The target is a transcriptional regulator from Fusobacterium, or possibly one domain of it: MEQIILKNQTSILTAEEVASICKVKIGKAYQIIRVLNKELEKKGFLTLRGRVNREYLLERLGLKESA

The starting binder is an antibody Fv, made of heavy-chain and light-chain variable domains: VH: QVQLVQSGAEVKKPGASVKVSCKGSGYDLEIEPIHWVRQAPGQRLEWIGEILAMLDRIKYNQKFKGRVTLTVDISASTAYMELSSLRSEDTAVYYCARPDVELSPTALGIWGQGTLVTVSS VL: DVVMTQSPLSLPVTPGEPASISCRSSQSLVDSDGKTYLNWYLQKPGQSPQLLIYGASNRASGVPDRFSGSGSGTDFTLKISRVEAEDVGVYYCMQTLQTPRTFGQGTKVEIK

Predicted starting complex, target first:
Amino acid sequence: MEQIILKNQTSILTAEEVASICKVKIGKAYQIIRVLNKELEKKGFLTLRGRVNREYLLERLGLKESA
Amino acid sequence: QVQLVQSGAEVKKPGASVKVSCKGSGYDLEIEPIHWVRQAPGQRLEWIGEILAMLDRIKYNQKFKGRVTLTVDISASTAYMELSSLRSEDTAVYYCARPDVELSPTALGIWGQGTLVTVSS
Amino acid sequence: DVVMTQSPLSLPVTPGEPASISCRSSQSLVDSDGKTYLNWYLQKPGQSPQLLIYGASNRASGVPDRFSGSGSGTDFTLKISRVEAEDVGVYYCMQTLQTPRTFGQGTKVEIK
């Protein structure tokens, strides 16, 4: 249960969280979210304005913790 | 079909440098990761590194540590790979590649045509 | 580095017959997100590599359904149900979970 909760607790990121993860200013974070959500919409996913899927962000931008 | 166009073949002497260009059409290279892969004659494909300009994030294969520089000129829609202190074993076809993000954010689905770099004395 | 080992290295086939190529990784290619970071490429003579399979089992756009990928963890297989003449070339597996990204040695598929 705890491992499931940890995996899912940040499934959707806000612009502030994106800015922090990517180390960019908030305006750039919104730009990133818009681009990634357009890609996800083309794949048939529902998206939320100002929000982005955590796993897609990390994979798409090469930010997974494997070195 | 081909969406990445690379610079032409080069012949270099040992100790020189080479800079291969990779021009994308209709793409925003700022958010698109660009990978570089090489293939020496008769050998397997070998990953050199990747660059994502928006995050100023560059990853290198440690094998090329200190010899390879990856850059992107966003206004020219062009990525560059520079390899210095060339040796004969650097003779290879050098490819740029990027993910086909409609399929996968990481699987390299779009490849340049390749640039032959020959290093000979 | 993650070592990718392919077998066989040379695979002569008769058109219309099945072909099977194995790829083994030195580490698991399944990440904590449950996804598998294993791709298959075909490099036809004189051409750039072309993506066939991503995520171990998903066909890329335009790839015929005679190509299928399977496997999980460290053991992966590419199958061609009926080999055609245009399938000749060198097949590579590639892992994208770890840096550096690494390829197998290649499997040369030839007609005969």

Residues are numbered sequentially along each chain, without an antibody numbering scheme. All complexes are computed models, and the binding outcomes are predictions drawn from them, not measurements.

The site has two kinds of surface. Target C22, I32, V35, L61 and L63 form a hydrophobic patch that meets CDR-H1 and CDR-H2. A charged region, including target E39, K42, K43, E55, E59, R60, K64 and E65, faces mainly CDR-H3 and the light chain. Each mutant is made from, and compared with, the best design so far, called the parent.

The first mutant combines heavy-chain V101→R/light-chain K35→V. The valine rests against target E39 and R60 and makes a backbone hydrogen bond to K43, while the lysine forms a salt bridge with target E59. When both substitutions are applied, binding should weaken greatly. No reliable pose emerges, so the new contacts are unknown. Crowding an arginine beside target R60 and deleting a salt bridge could each be costly. The parent is kept.

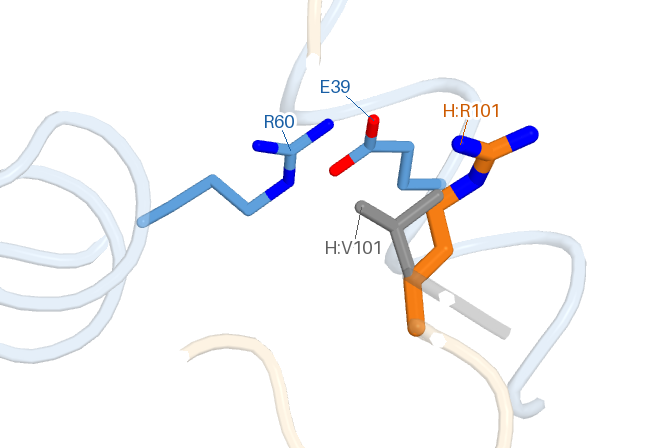
Heavy-chain V101→R near target E39 and R60, with the old side chain gray, the new one orange and target residues blue. Dashes in these pictures mark polar contacts in a single prediction; a bond that most other predictions lack is treated as absent in the text.

Heavy-chain I31→Y replaces a residue that touches target V35 and makes a backbone hydrogen bond to R60. Predicted affinity is improved. Tyrosine keeps both contacts and also lies against target Q31, hydrogen-bonding to it. Elsewhere, heavy-chain T106 gains a hydrogen bond to target E59, and heavy-chain M54 loses contact with target K28. A ring tipped with a hydroxyl probably suits this polar edge of the patch. This mutant becomes the parent.

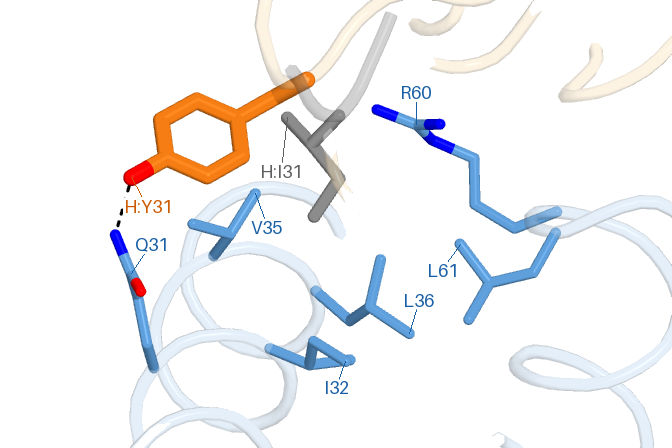
Heavy-chain I31→Y among target Q31, I32, V35 and R60.

Heavy-chain P33→I changes a proline that only grazes target R60. Against the parent, it likely wins on binding. Isoleucine reaches target L61, and the added hydrophobic contact appears to outweigh the loss of the hydrogen bond just gained by heavy-chain T106. The substitution is carried forward.

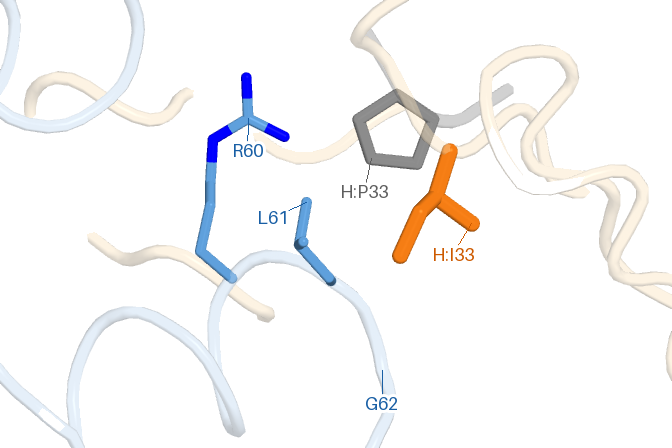
Heavy-chain P33→I beside target R60, L61 and G62.

Heavy-chain E32→I/light-chain D33→N removes two acids. The glutamate pairs with target R60 but lies near E39, and the aspartate pairs with target K64 but lies near E55 and E59. With both changes, binding should strengthen. The isoleucine hardly reaches target R60, the asparagine hydrogen-bonds to target E55, and light-chain K35 settles against target E59. Relief of repulsion may more than repay the two lost salt bridges, although neither substitution can be credited alone. Both are retained.

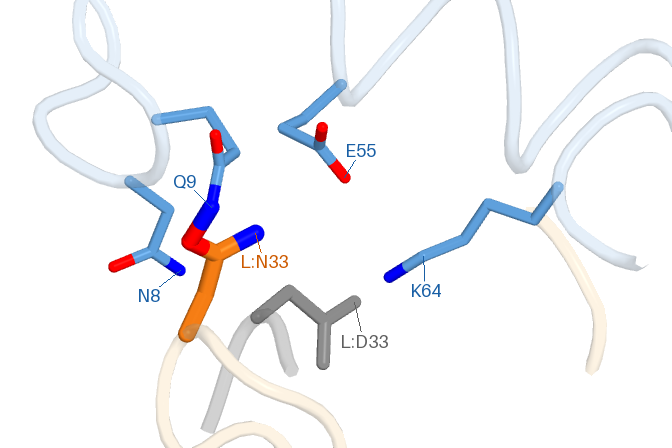
Light-chain D33→N with target N8, Q9, E55 and K64.

Heavy-chain L103→D puts a charge where leucine only brushes target K43. Expected affinity is essentially unaltered. Aspartate makes equally little contact, apparently too little for a useful salt bridge, and the parent stands.

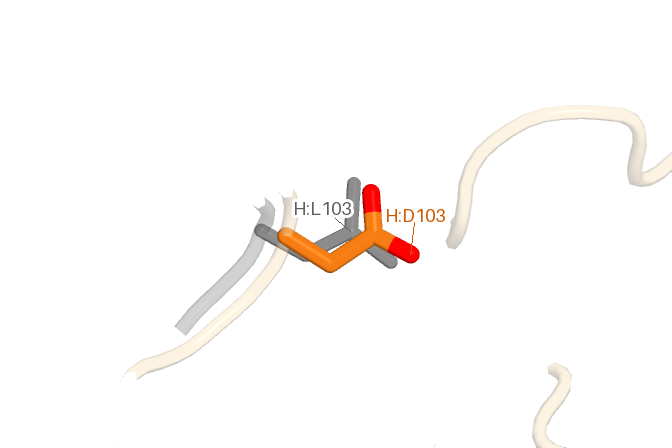
Heavy-chain L103→D, with no target residue near enough to be drawn.

Heavy-chain R57→M replaces an arginine lying against target L63. The mutant likely ties with the parent on binding. Methionine touches target G62 instead, which suggests that the positive charge contributes little. Arginine stays.

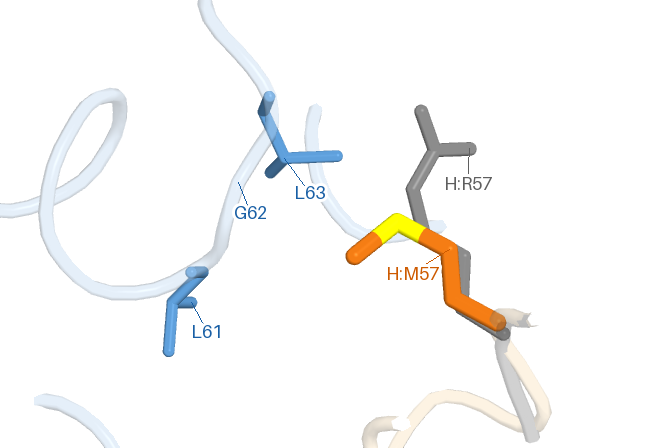
Heavy-chain R57→M beside target L61, G62 and L63.

Heavy-chain I33→L/T106→Y alters residues that contact target L61 and E59, respectively. When the pair is introduced, binding should weaken. Both new residues keep those partners, light-chain D31 and Y37 gain packing with target K64, and light-chain Y37 hydrogen-bonds to target E59. These contacts do not explain the loss, nor show which substitution causes it. Neither is kept.

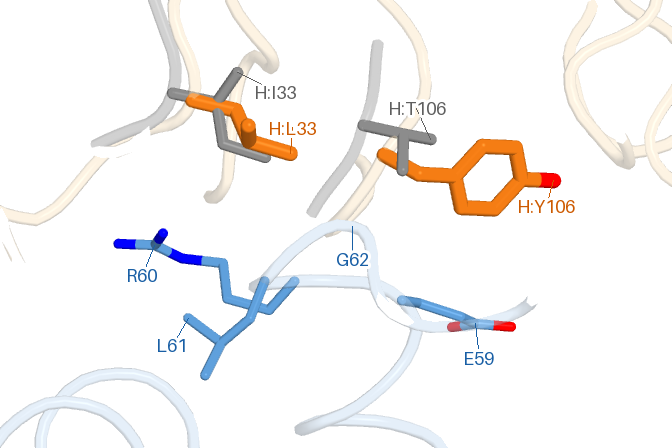
Heavy-chain I33→L/T106→Y with target E59, R60, L61 and G62.

Heavy-chain L55→G removes a side chain nestled among target C22, L61 and L63. Predicted affinity is compromised. Glycine makes no lasting contact, and although heavy-chain R57 now engages target C22, heavy-chain K59 and light-chain T99 lose their bonds to target E65. Leaving the hydrophobic patch underfilled is the probable cost, so leucine remains.

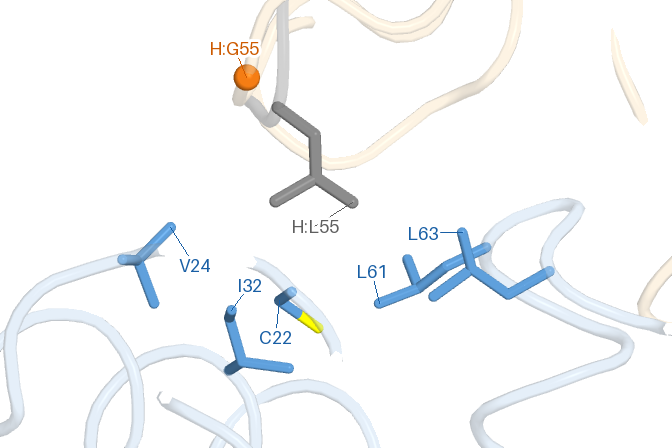
Heavy-chain L55→G facing target C22, V24, I32, L61 and L63.

Light-chain T99→S trims a residue that touches target E65 and makes a backbone hydrogen bond to it. Against the parent, binding is likely even. Serine loses the packing but keeps the bond, which presumably needs no methyl group. Heavy-chain Y31 also lets go of target Q31 without evident cost, so that contact may not be the whole reason tyrosine helps. The parent is unchanged.

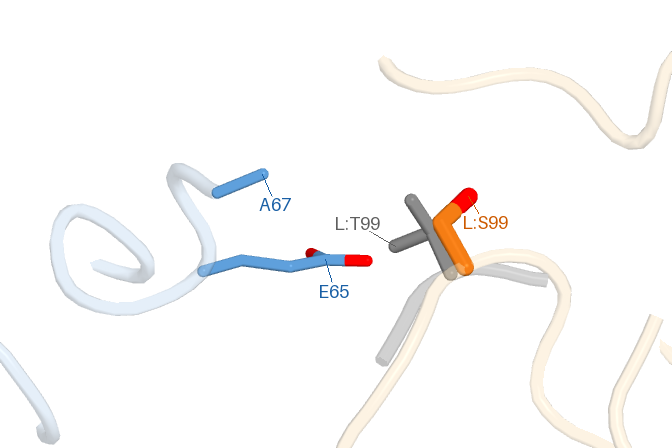
Light-chain T99→S near target E65 and A67.

Heavy-chain R57→K exchanges the arginine on target L63 for another basic residue. With this substitution, binding should remain about the same. Lysine touches the same leucine, implying that the guanidinium group has no special role. The change is not adopted.

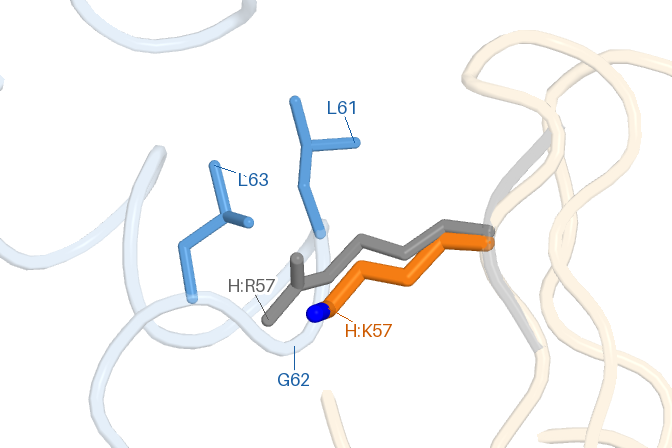
Heavy-chain R57→K beside target L61, G62 and L63.

Heavy-chain M54→V shortens a residue in contact with target I32 and L61. Modelled affinity is improved. Valine sits against target K28 and I32, and heavy-chain Y31 now reaches target I32 too. A compact, branched side chain may let the neighboring loops fit more closely, and it has less flexibility to lose on binding. This mutant is the new parent.

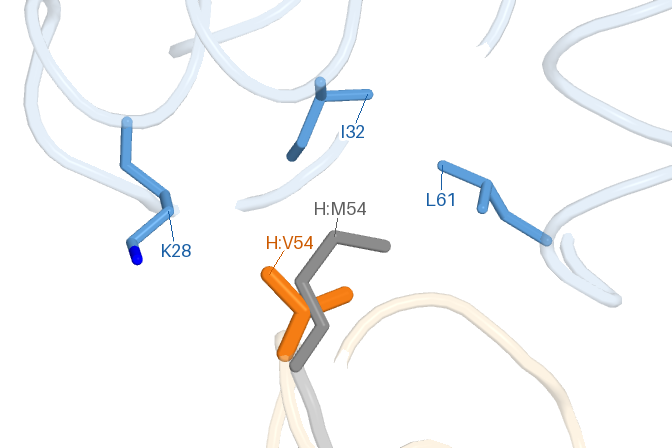
Heavy-chain M54→V with target K28, I32 and L61.

Heavy-chain L55→V places valine at the next position, where leucine spans target C22, L61 and L63. Against the parent, it likely loses on binding. Only the contact with target C22 survives. As with glycine, the problem seems to be reach, since valine is hydrophobic but falls short of both target leucines. The parent is kept.

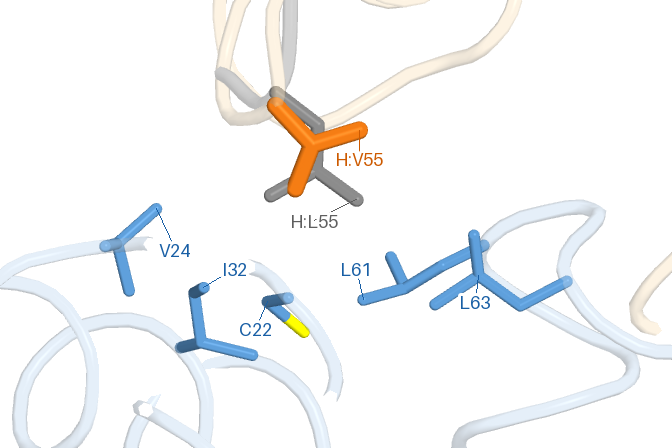
Heavy-chain L55→V facing target C22, V24, I32, L61 and L63.

Heavy-chain P105→Y/T106→N changes a proline seated against target Y56, E59 and R60 and a threonine touching target E59. When both are applied, the hold on the target should weaken. Tyrosine makes only a backbone hydrogen bond to target E59, which asparagine scarcely reaches, and heavy-chain V101 loses contact with target R60. Proline may supply both fit and loop shape, but its role is not isolated here. The pair is discarded.

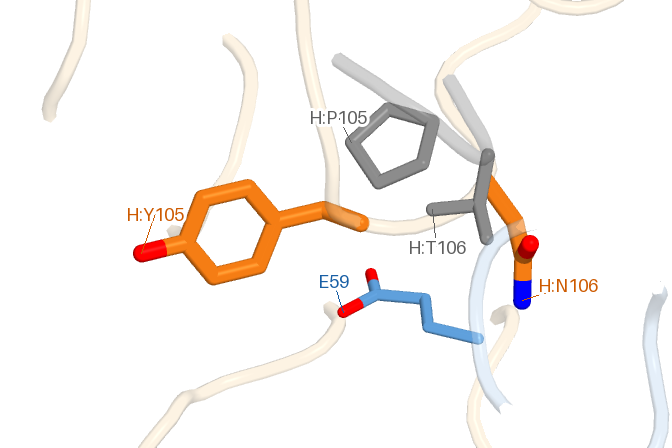
Heavy-chain P105→Y/T106→N near target E59, with the old binder laid onto the new pose.

Heavy-chain I32→Y enlarges a residue in marginal contact with target R60. Computed affinity is about the same. The ring does lie against that arginine, but the contact perhaps only repays the cost of accommodating it. Isoleucine stays.

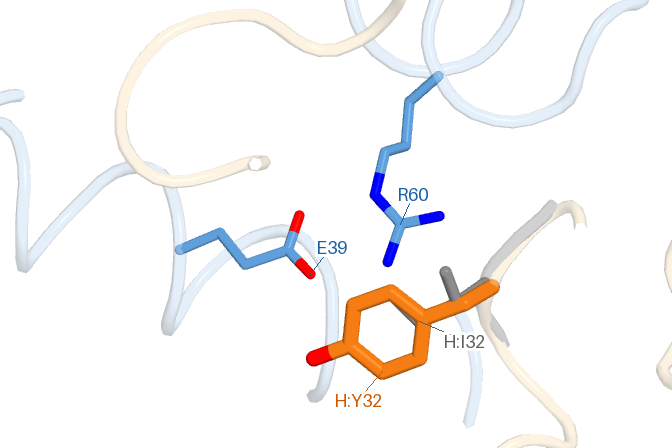
Heavy-chain I32→Y near target E39 and R60.

Heavy-chain V101→G changes the valine that rests on target E39 and R60 and has a backbone hydrogen bond to K43. The mutant likely loses to the parent by a wide margin. Glycine holds no stable contact, heavy-chain P105 parts from target Y56 and R60, and heavy-chain I33 parts from target L61. Such widespread losses suggest that valine braces CDR-H3 and its neighbors, and it is retained.

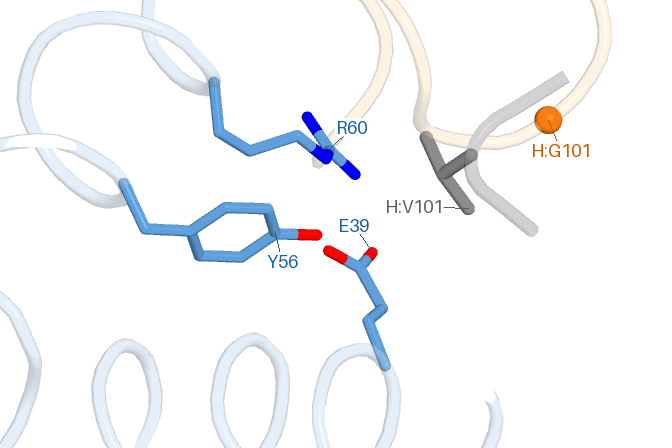
Heavy-chain V101→G with target E39, Y56 and R60.

Heavy-chain R57→S puts a small polar residue in place of the arginine on target L63. With serine there, binding should persist largely unchanged. Serine makes no consistent contact, so together with methionine and lysine it points to a position that contributes little. The parent stands.

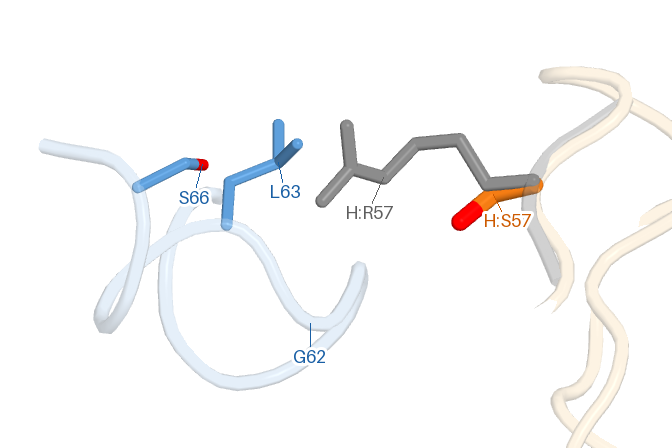
Heavy-chain R57→S near target G62, L63 and S66.

Heavy-chain L55→R/E102→R replaces the leucine on target C22, L61 and L63 and a glutamate paired with target K42. Predicted affinity is severely compromised. The model gives no dependable pose from which to read contacts. Burying a charge in the hydrophobic patch and turning a salt bridge into a repulsion are both plausible causes. Neither substitution is carried forward.

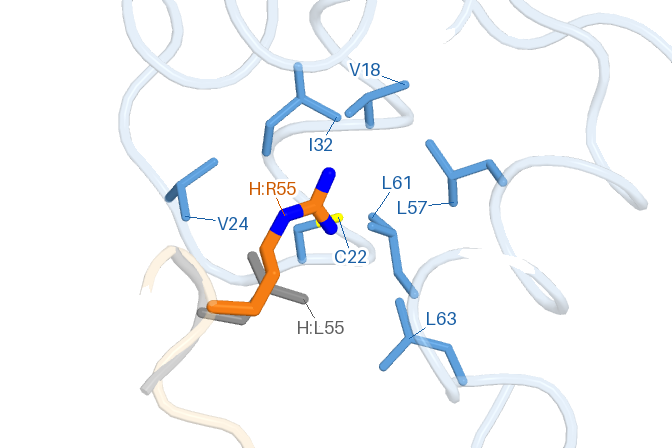
Heavy-chain L55→R, laid onto the parent's pose, among target C22, I32, L61 and L63.

Light-chain Q98→R alters a glutamine at the fringe of target E65. Against the parent, it likely ties on binding. Arginine also remains at the fringe, apparently too poorly placed to benefit from the opposite charge, and the parent is kept.

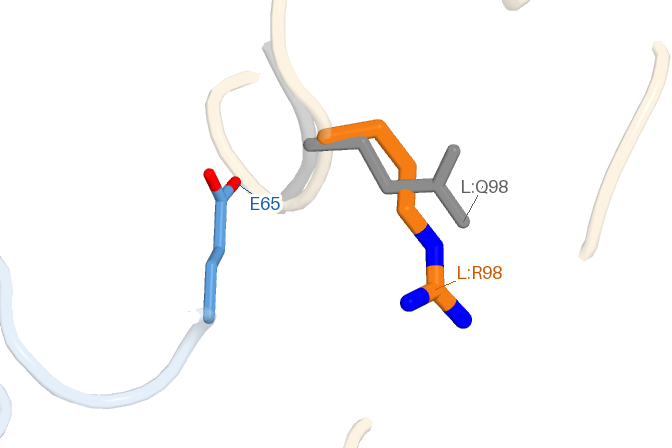
Light-chain Q98→R near target E65.

The best design carries heavy-chain I31→Y/E32→I/P33→I/M54→V and light-chain D33→N. It is predicted to bind far better than the starting Fv, and its interface is modelled with confidence.

Its sequence is: VH: QVQLVQSGAEVKKPGASVKVSCKGSGYDLEYIIIHWVRQAPGQRLEWIGEILAVLDRIKYNQKFKGRVTLTVDISASTAYMELSSLRSEDTAVYYCARPDVELSPTALGIWGQGTLVTVSS VL: DVVMTQSPLSLPVTPGEPASISCRSSQSLVDSNGKTYLNWYLQKPGQSPQLLIYGASNRASGVPDRFSGSGSGTDFTLKISRVEAEDVGVYYCMQTLQTPRTFGQGTKVEIK

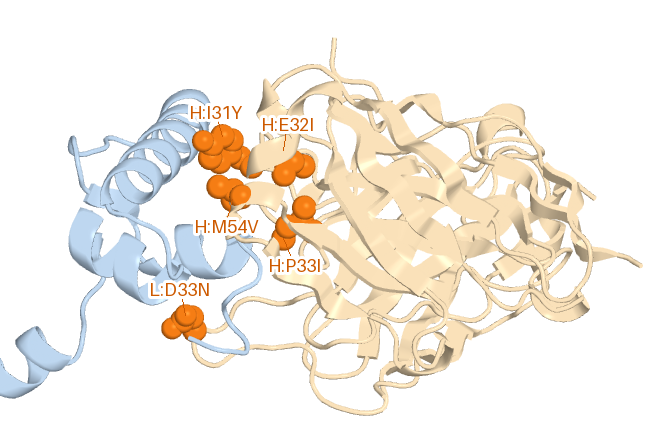
The final complex, with the target pale blue, the binder pale orange and side chains that differ from the start as orange spheres.

For this target, the predictions favor closely fitted side chains over the hydrophobic patch. Heavy-chain L55 spans target C22, L61 and L63, heavy-chain I33 and L52 meet target L61, and the compact heavy-chain V54 and aromatic Y31 share target I32. In CDR-H3, they favor keeping the small nonpolar heavy-chain V101 and P105 against target R60.

Around these anchors, the favored design pairs heavy-chain E30 and E102 with target K28 and K42, light-chain D31 and K35 with target K64 and E59, and both heavy-chain K59 and light-chain R101 with target E65. Neutral residues at heavy-chain 32 and light-chain 33, which lie near target acids, are preferred as a pair. Heavy-chain 57 and 103 and light-chain 98 and 99 tolerate the substitutions tried but gain nothing from them. The predictions argue against shrinking heavy-chain L55 or V101 and, on the less certain evidence of double mutants, against placing arginine at either, replacing heavy-chain P105 or T106, or reversing the charge of heavy-chain E102.